# Shaping a nanobody against a BrnT family toxin

The target is a cyanobacterial (Cyanophyceae) BrnT family toxin, or possibly one domain of it: MFPLQKEAEMVFFDPLAIHDLDPGCITEERFIAVGMGNMGSLLVVIYTLRGEVIRLISARRATKQERKTYEKGI

The starting binder is a 118-residue nanobody: EVQLQESGGGLVQAGGSLRLSCAASGSISNYNVLGWYRQAPGKQREVVAVILPAGLTLYVDSVKGRFTISRDNAKNTVYLQMNSLKPEDTAVYYCNVRGSSSSLGLEWGKGTLVTVSS

A model of the two together, with the target as the first chain:
Amino acid sequence: MFPLQKEAEMVFFDPLAIHDLDPGCITEERFIAVGMGNMGSLLVVIYTLRGEVIRLISARRATKQERKTYEKGI
Amino acid sequence: EVQLQESGGGLVQAGGSLRLSCAASGSISNYNVLGWYRQAPGKQREVVAVILPAGLTLYVDSVKGRFTISRDNAKNTVYLQMNSLKPEDTAVYYCNVRGSSSSLGLEWGKGTLVTVSS
């Protein structure tokens, strides 16, 4: 279990979360989600799909710029 | 920017089925996440089901195996098939669509009431 993994799982249920295709990975389809974790932090989560299951690759807190983008979508 | 309108709610007895529809005024293919949420009286709005990029679906545990979220891009419509309904499923159901960082957008429907009687 990597840091923030449990908190990051709630990002997938954030109704305001922004999801993008990760352009930096050409060996597999990866996605980037920006959304609220369960402890009130805005997180950036990288994930991929293995069959019908989400695989979390990493999670980190959003930067100030990323927060501004998220807030513009609200 | 699309407008969303839910339909298909109503009164149903426990054990019954309903199919909710969420019709968009424009293309939903540009949105990365589609979802259904619900709010019961006196409770916070909660997730029911979402469609993630690449078509993966997620469900809250309380509806797994009973509810199915789907989409029809040609009709610009998101569906929620609700089977084996329980009184605890009584709520106003909202659909929602979310964009990407390069094409921001967040749209909610107006909601449709589902009442499940025992």

The site includes the target's helical Phe12 and Phe13, a loop from Asp14 to Ala17, and strand residues such as His19, Phe31, Leu49 and Ile54. The nanobody meets it with all three binding loops (CDR1, CDR2 and CDR3) and some framework. Numbering is sequential along each chain, without an antibody scheme.

Structures and rankings alike are computed predictions, untested by experiment. Each design makes its substitutions in the working design, the best so far, and is compared with it.

## What do Ser100 to Thr and Leu104 to Pro do?

The pair ranks better and becomes the working design. In CDR3, Thr100 only grazes the target, as serine does. Leu104 lies against the target's Ile18, Thr69, Lys72 and Gly73, whereas proline keeps just Lys72. Contacts do not explain the gain, though proline may usefully stiffen the loop.

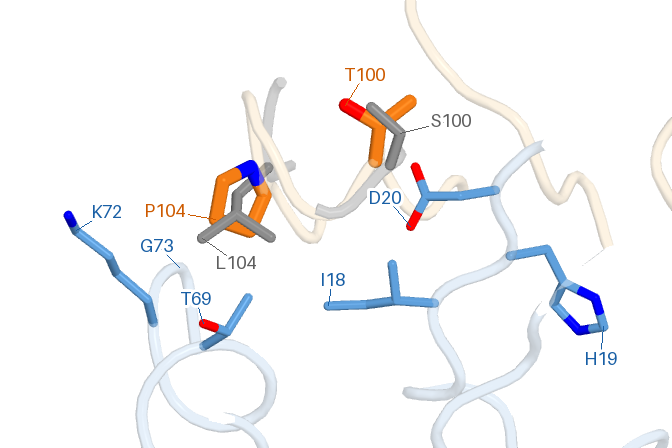
Leu104 to Pro and Ser100 to Thr near target Ile18, Asp20 and Lys72, with old side chains gray, new ones orange and target residues blue. These views use one predicted model apiece and draw its polar contacts as dashes; some don't hold up in repeat predictions, and the text doesn't count them.

## How do Gly99 to Ser and Leu106 to Tyr fare?

This design ranks worse and is set aside. In CDR3, Ser99 gains a backbone hydrogen bond with the target's His19, but Tyr106 loses leucine's nonpolar contact with target Leu16 and finds no steady replacement. Other contacts appear elsewhere in the interface, so the cause of the decline is unclear.

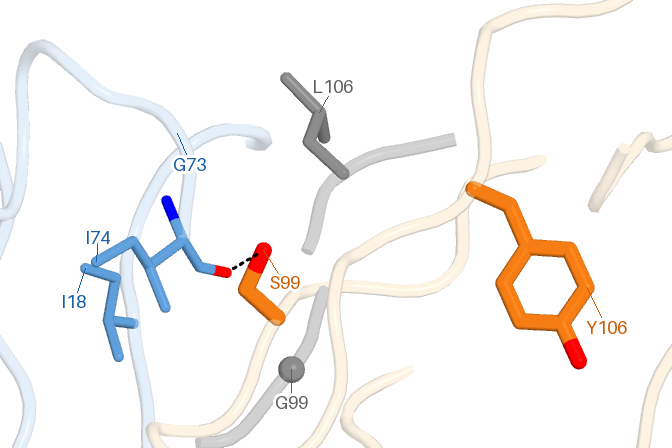
Leu106 to Tyr and Gly99 to Ser near target Ile18, Gly73 and Ile74, with the old binder laid onto the new pose.

## What happens with Ala54 to Pro and Pro104 to Asp?

The result ranks far worse, with no dependable placement on the target. Ala54 in CDR2 only brushes target Phe31 and Leu49, while Pro104 rests against target Lys72. Aspartate might seem a natural partner for lysine, but removing one proline and adding another could disturb both loops.

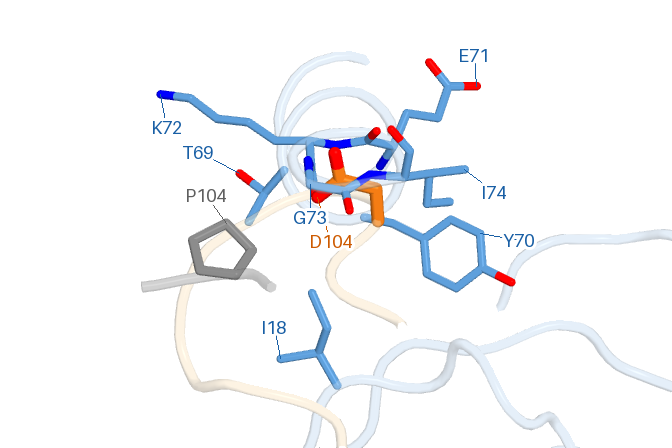
Pro104 to Asp, overlaid on the earlier pose, near target Ile18, Thr69 and Lys72.

## Do Pro53 to Val and Asn96 to Val change anything?

The ranking stays about level, so neither is kept. Valine, compact and nonpolar like proline, preserves CDR2's contacts with the target's His19 and Phe31. Val96 in CDR3 gives up asparagine's hydrogen bond to the backbone of target Pro15, which suggests that bond is dispensable.

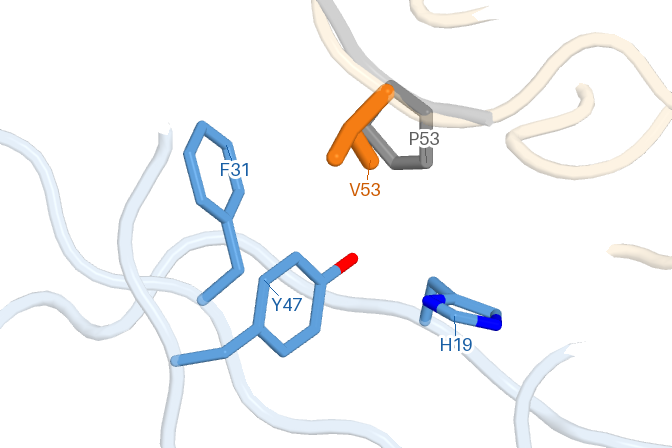
Pro53 to Val beside target His19, Phe31 and Tyr47.

## What about Pro53 to Ile and Leu58 to Lys?

This CDR2 pair ranks far worse and yields no reliable model of the complex. Leu58 normally sits against the target's Phe12, Phe13 and Ile54, a greasy patch where a charge would be costly to bury. Lysine is thus a plausible cause, although isoleucine could also crowd a spot that accepts valine.

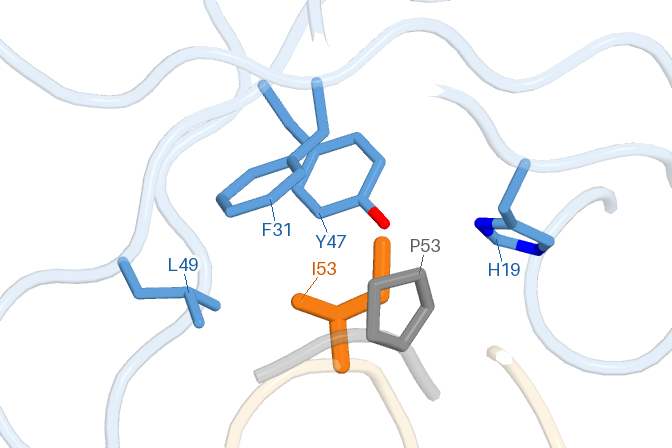
Pro53 to Ile near target His19, Phe31, Tyr47 and Leu49.

## Where do Arg98 to Lys and Leu106 to Gly lead?

They rank better, and both join the working design. In CDR3, Arg98 hydrogen-bonds to the target backbone at Leu16 and Tyr70; lysine instead bonds to the backbone of Asp14 and lies against His19. Gly106 gives up the contact with target Leu16.

The effects spread. The binder's Tyr31, in CDR1, now meets target Phe31 and hydrogen-bonds to Glu29, while binder Asn32 and Asn96 lose their hydrogen bonds and Pro53 leaves target His19. Smaller side chains may let the nanobody settle differently, but neither substitution can be credited alone.

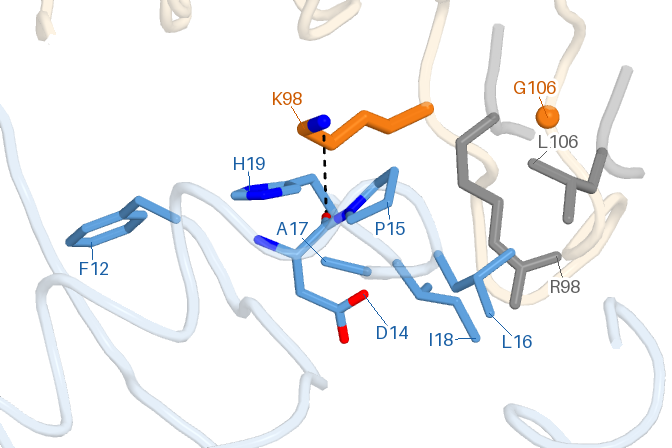
Arg98 to Lys and Leu106 to Gly near target Asp14, Leu16, Ile18 and His19.

## What follows from Leu52 to Ser and Gly105 to Asp?

The design ranks far worse, and its position on the target becomes uncertain. Leu52 in CDR2 covers the target's Phe12, Leu49 and Ile54, which a small polar serine would probably leave exposed. Aspartate may also restrict CDR3 where Gly105 skims target Gly73.

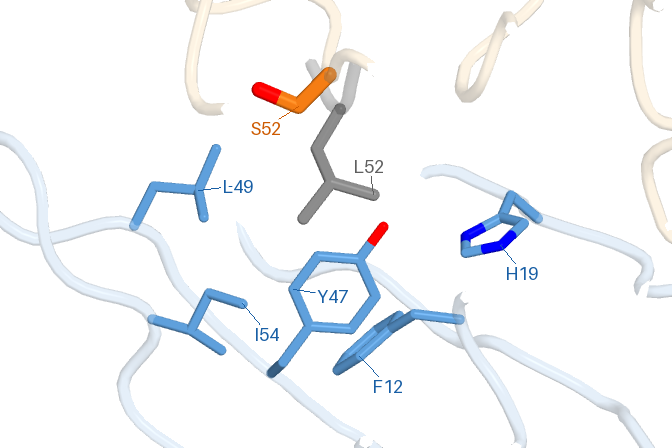
Leu52 to Ser, overlaid on the earlier pose, near target Phe12, Leu49 and Ile54.

## How does Lys98 to Arg go with Gly99 to Lys?

Together they rank far worse. Arg98 keeps the bond to the target's Asp14 backbone and adds bonds to Phe12 and His19. Lys99 retains the backbone pairing that glycine now has with target His19 and reaches the backbones of Leu16 and Tyr70. Binder Pro104 loses a contact with target Ile18. The richer contacts do not explain the drop, though adjacent long, positive side chains might strain CDR3.

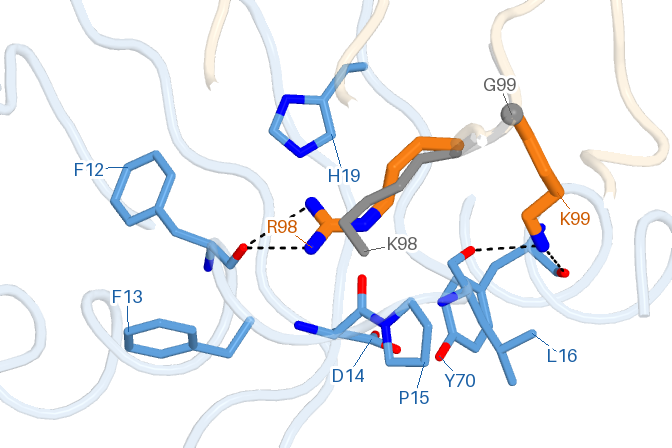
Lys98 to Arg and Gly99 to Lys near target Phe12, Asp14, Leu16, His19 and Tyr70.

## What comes of Thr100 to Ser and Pro104 to Tyr?

The combination ranks far worse and cannot be placed with confidence. Thr100 has little contact to lose, and serine is the starting residue there. Suspicion therefore leans toward tyrosine, whose large ring replaces a compact proline nestled against the target's Ile18 and Lys72.

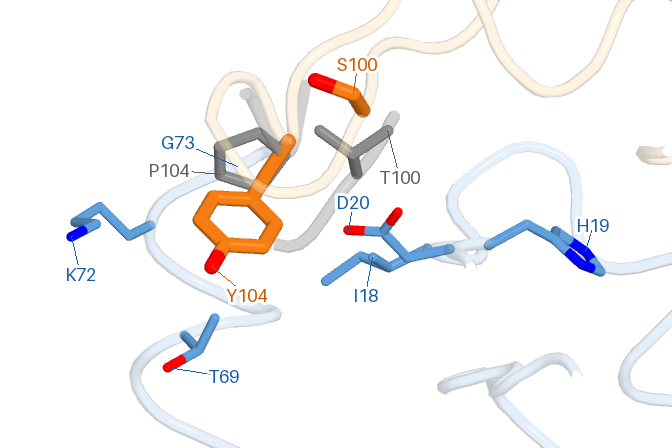
Pro104 to Tyr and Thr100 to Ser near target Ile18, Asp20 and Lys72.

## And Pro53 to Ala with Tyr59 to Arg?

Far worse is the ranking here, with no convincing arrangement of the complex. Alanine offers less surface than proline to the target's Phe31, and arginine brings a charge where Tyr59 just brushes target Phe13. Either CDR2 substitution could be responsible.

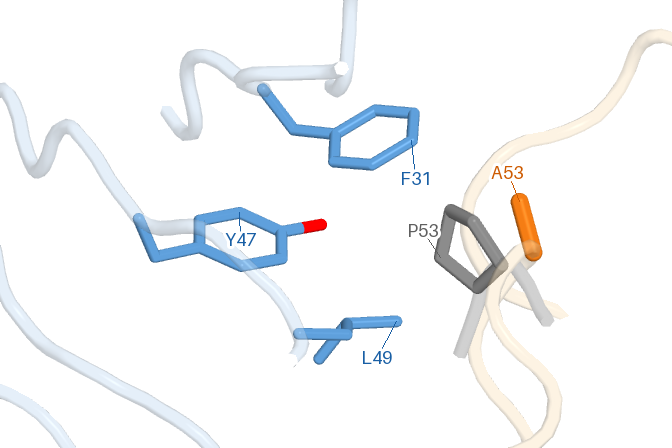
Pro53 to Ala, overlaid on the earlier pose, near target Phe31, Tyr47 and Leu49.

## What is the effect of Leu56 to Asp and Ser101 to Ala?

The design ranks about the same and is not adopted. Asp56 in CDR2 keeps leucine's contacts with the target's Leu49, Glu52 and Ile54, so this spot may be exposed enough to accept a charge. Ala101 in CDR3 loses the side-chain hydrogen bond to target Asp20 but keeps the backbone one, suggesting the hydroxyl is optional.

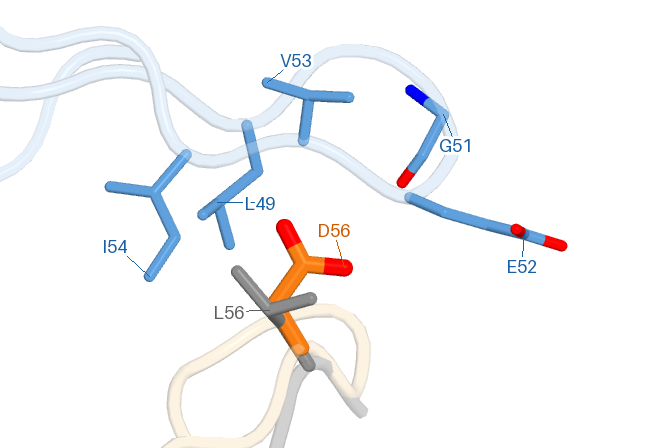
Leu56 to Asp beside target Leu49, Glu52 and Ile54.

## Do Tyr31 to Phe and Tyr59 to Phe matter?

The ranking hardly moves, and the working design stands. Each substitution removes a hydroxyl. The binder's Phe31 loses the hydrogen bond to target Glu29 but still lies against the target's Leu21, Glu29 and Phe31, so the ring seems the useful part. Position 59 remains at the fringe of target Phe13.

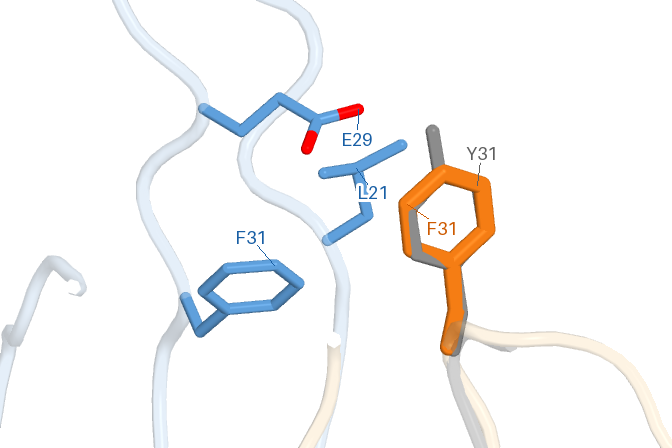
Tyr31 to Phe beside target Leu21, Glu29 and Phe31.

## How do Val33 to Met and Leu52 to Phe turn out?

They rank far worse. Met33 in CDR1 still touches the target's His19, and Phe52 adds target Tyr47 to leucine's contacts. However, binder Leu56 loses target Leu49, and binder Lys98 loses its bond to Asp14. The added bulk may push neighboring parts of the interface out of register.

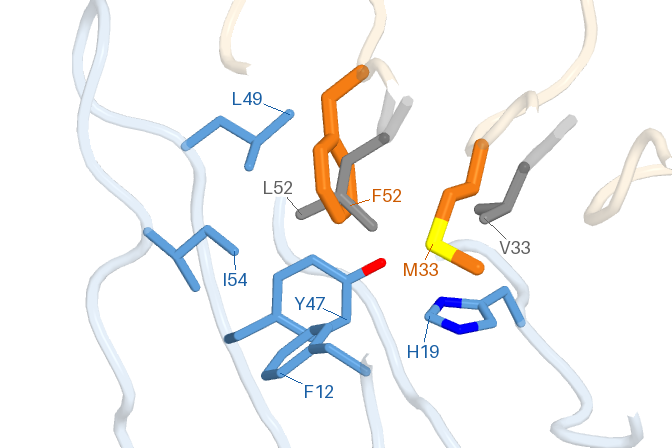
Leu52 to Phe and Val33 to Met near target Phe12, His19, Tyr47 and Ile54.

## What happens when Leu56 to Asp accompanies Lys98 to Tyr?

This pairing ranks far worse. Tyr98 spreads over the target's Asp14, Pro15, Ala17 and His19, bonding to the backbone of Phe12 instead of Asp14. Asp56 now only skims target Leu49, Glu52 and Ile54. Since Asp56 is tolerated alongside Ala101, swapping lysine's flexible, charged chain for a ring is the likelier cause.

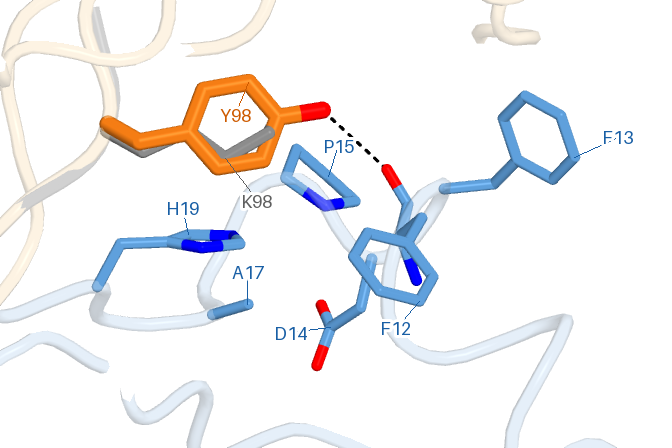
Lys98 to Tyr near target Phe12, Asp14, Pro15 and His19.

## What do Val50 to Ile and Leu58 to Phe bring?

The outcome is a far worse ranking. Both CDR2 positions stay nonpolar and grow, yet both lose their close contact with the target's Phe13; Phe58 keeps Phe12 and Ile54. This patch appears to need a matching shape as well as hydrophobicity.

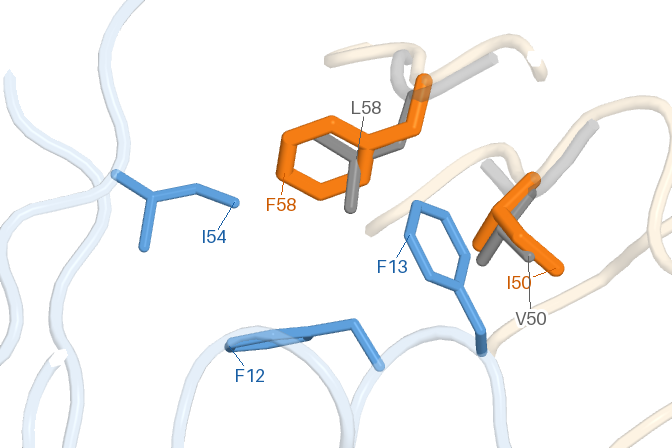
Leu58 to Phe and Val50 to Ile near target Phe12, Phe13 and Ile54.

## How do Tyr59 to Asp and Asn96 to His compare?

They rank worse. Asp59 loses tyrosine's faint contact with the target's Phe13, while His96 sits against target Pro15 more closely than asparagine does. Binder Asn32 and Pro53 return to target His19, but binder Tyr31 leaves the target's Glu29 and Phe31. That partial return to the earlier arrangement may account for the decline.

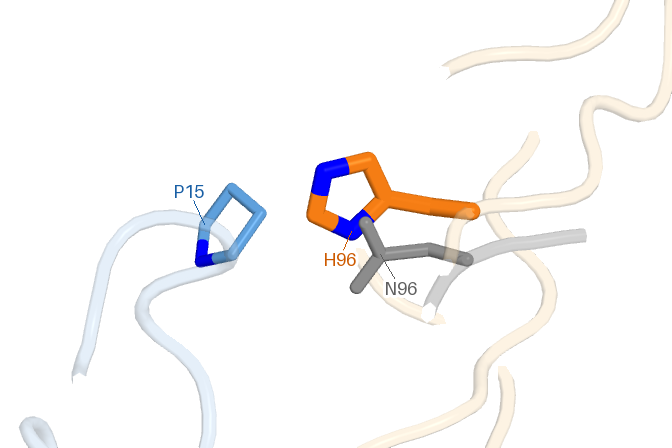
Asn96 to His beside target Pro15.

## Where do Leu56 to Ala and Gly99 to Asp land?

This design ranks worse and is not kept. Of leucine's target contacts, Ala56 retains only Ile54. Asp99 loses glycine's backbone pairing with target His19, binder Ser101 loses its backbone bond to Asp20, and binder Lys98 shifts from Asp14 to Pro15. CDR3 seems to slip along the target, though the shorter Ala56 may contribute too.

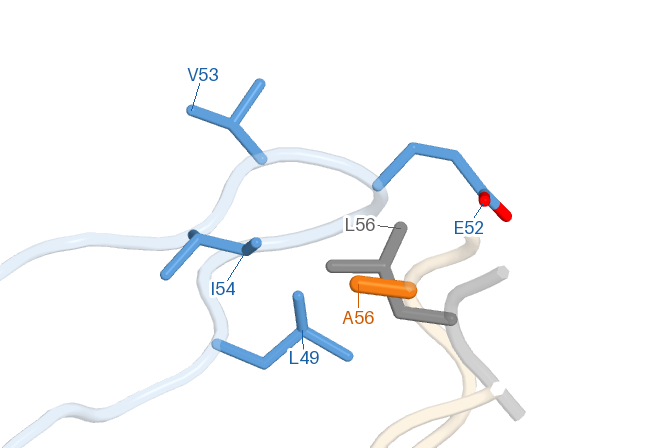
Leu56 to Ala near target Leu49, Glu52 and Ile54.

## Which design comes out on top?

The best carries Arg98 to Lys, Ser100 to Thr, Leu104 to Pro and Leu106 to Gly, all in CDR3. It ranks far better than the start, though its predicted interface is only moderately confident.

Its sequence is: EVQLQESGGGLVQAGGSLRLSCAASGSISNYNVLGWYRQAPGKQREVVAVILPAGLTLYVDSVKGRFTISRDNAKNTVYLQMNSLKPEDTAVYYCNVKGTSSSPGGEWGKGTLVTVSS

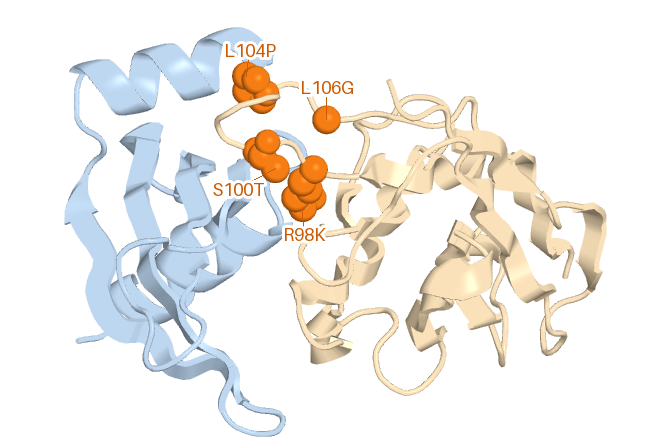
The whole final complex, with the target pale blue, the binder pale orange and side chains that differ from the start as orange spheres.

## What does this target want from a binder?

The predictions favor closely fitted aliphatic side chains at binder positions 50, 52 and 58, covering the target's Phe12, Phe13, Leu49 and Ile54. Framework Tyr37, Val47 and Trp108 add contacts around target Phe13 and Pro15. Against target Phe31, they favor proline or valine at binder position 53 and an aromatic ring at 31.

In CDR3 they favor Lys98 reaching the backbone of target Asp14, Gly99 and Ser101 bonding through their backbones to His19 and Asp20, and Pro104 against Ile18 and Lys72. Position 106 needs no side chain in this setting. The hydroxyls at 31 and 101 look optional, and 56 can accept aspartate.

Because substitutions come in pairs, individual blame remains an inference. Still, the predictions argue against polar or bulkier residues over the hydrophobic patch, side chains at 99, tyrosine at 98, aspartate or tyrosine at 104, and charges at 59. Extra contacts alone do not bring better predicted binding.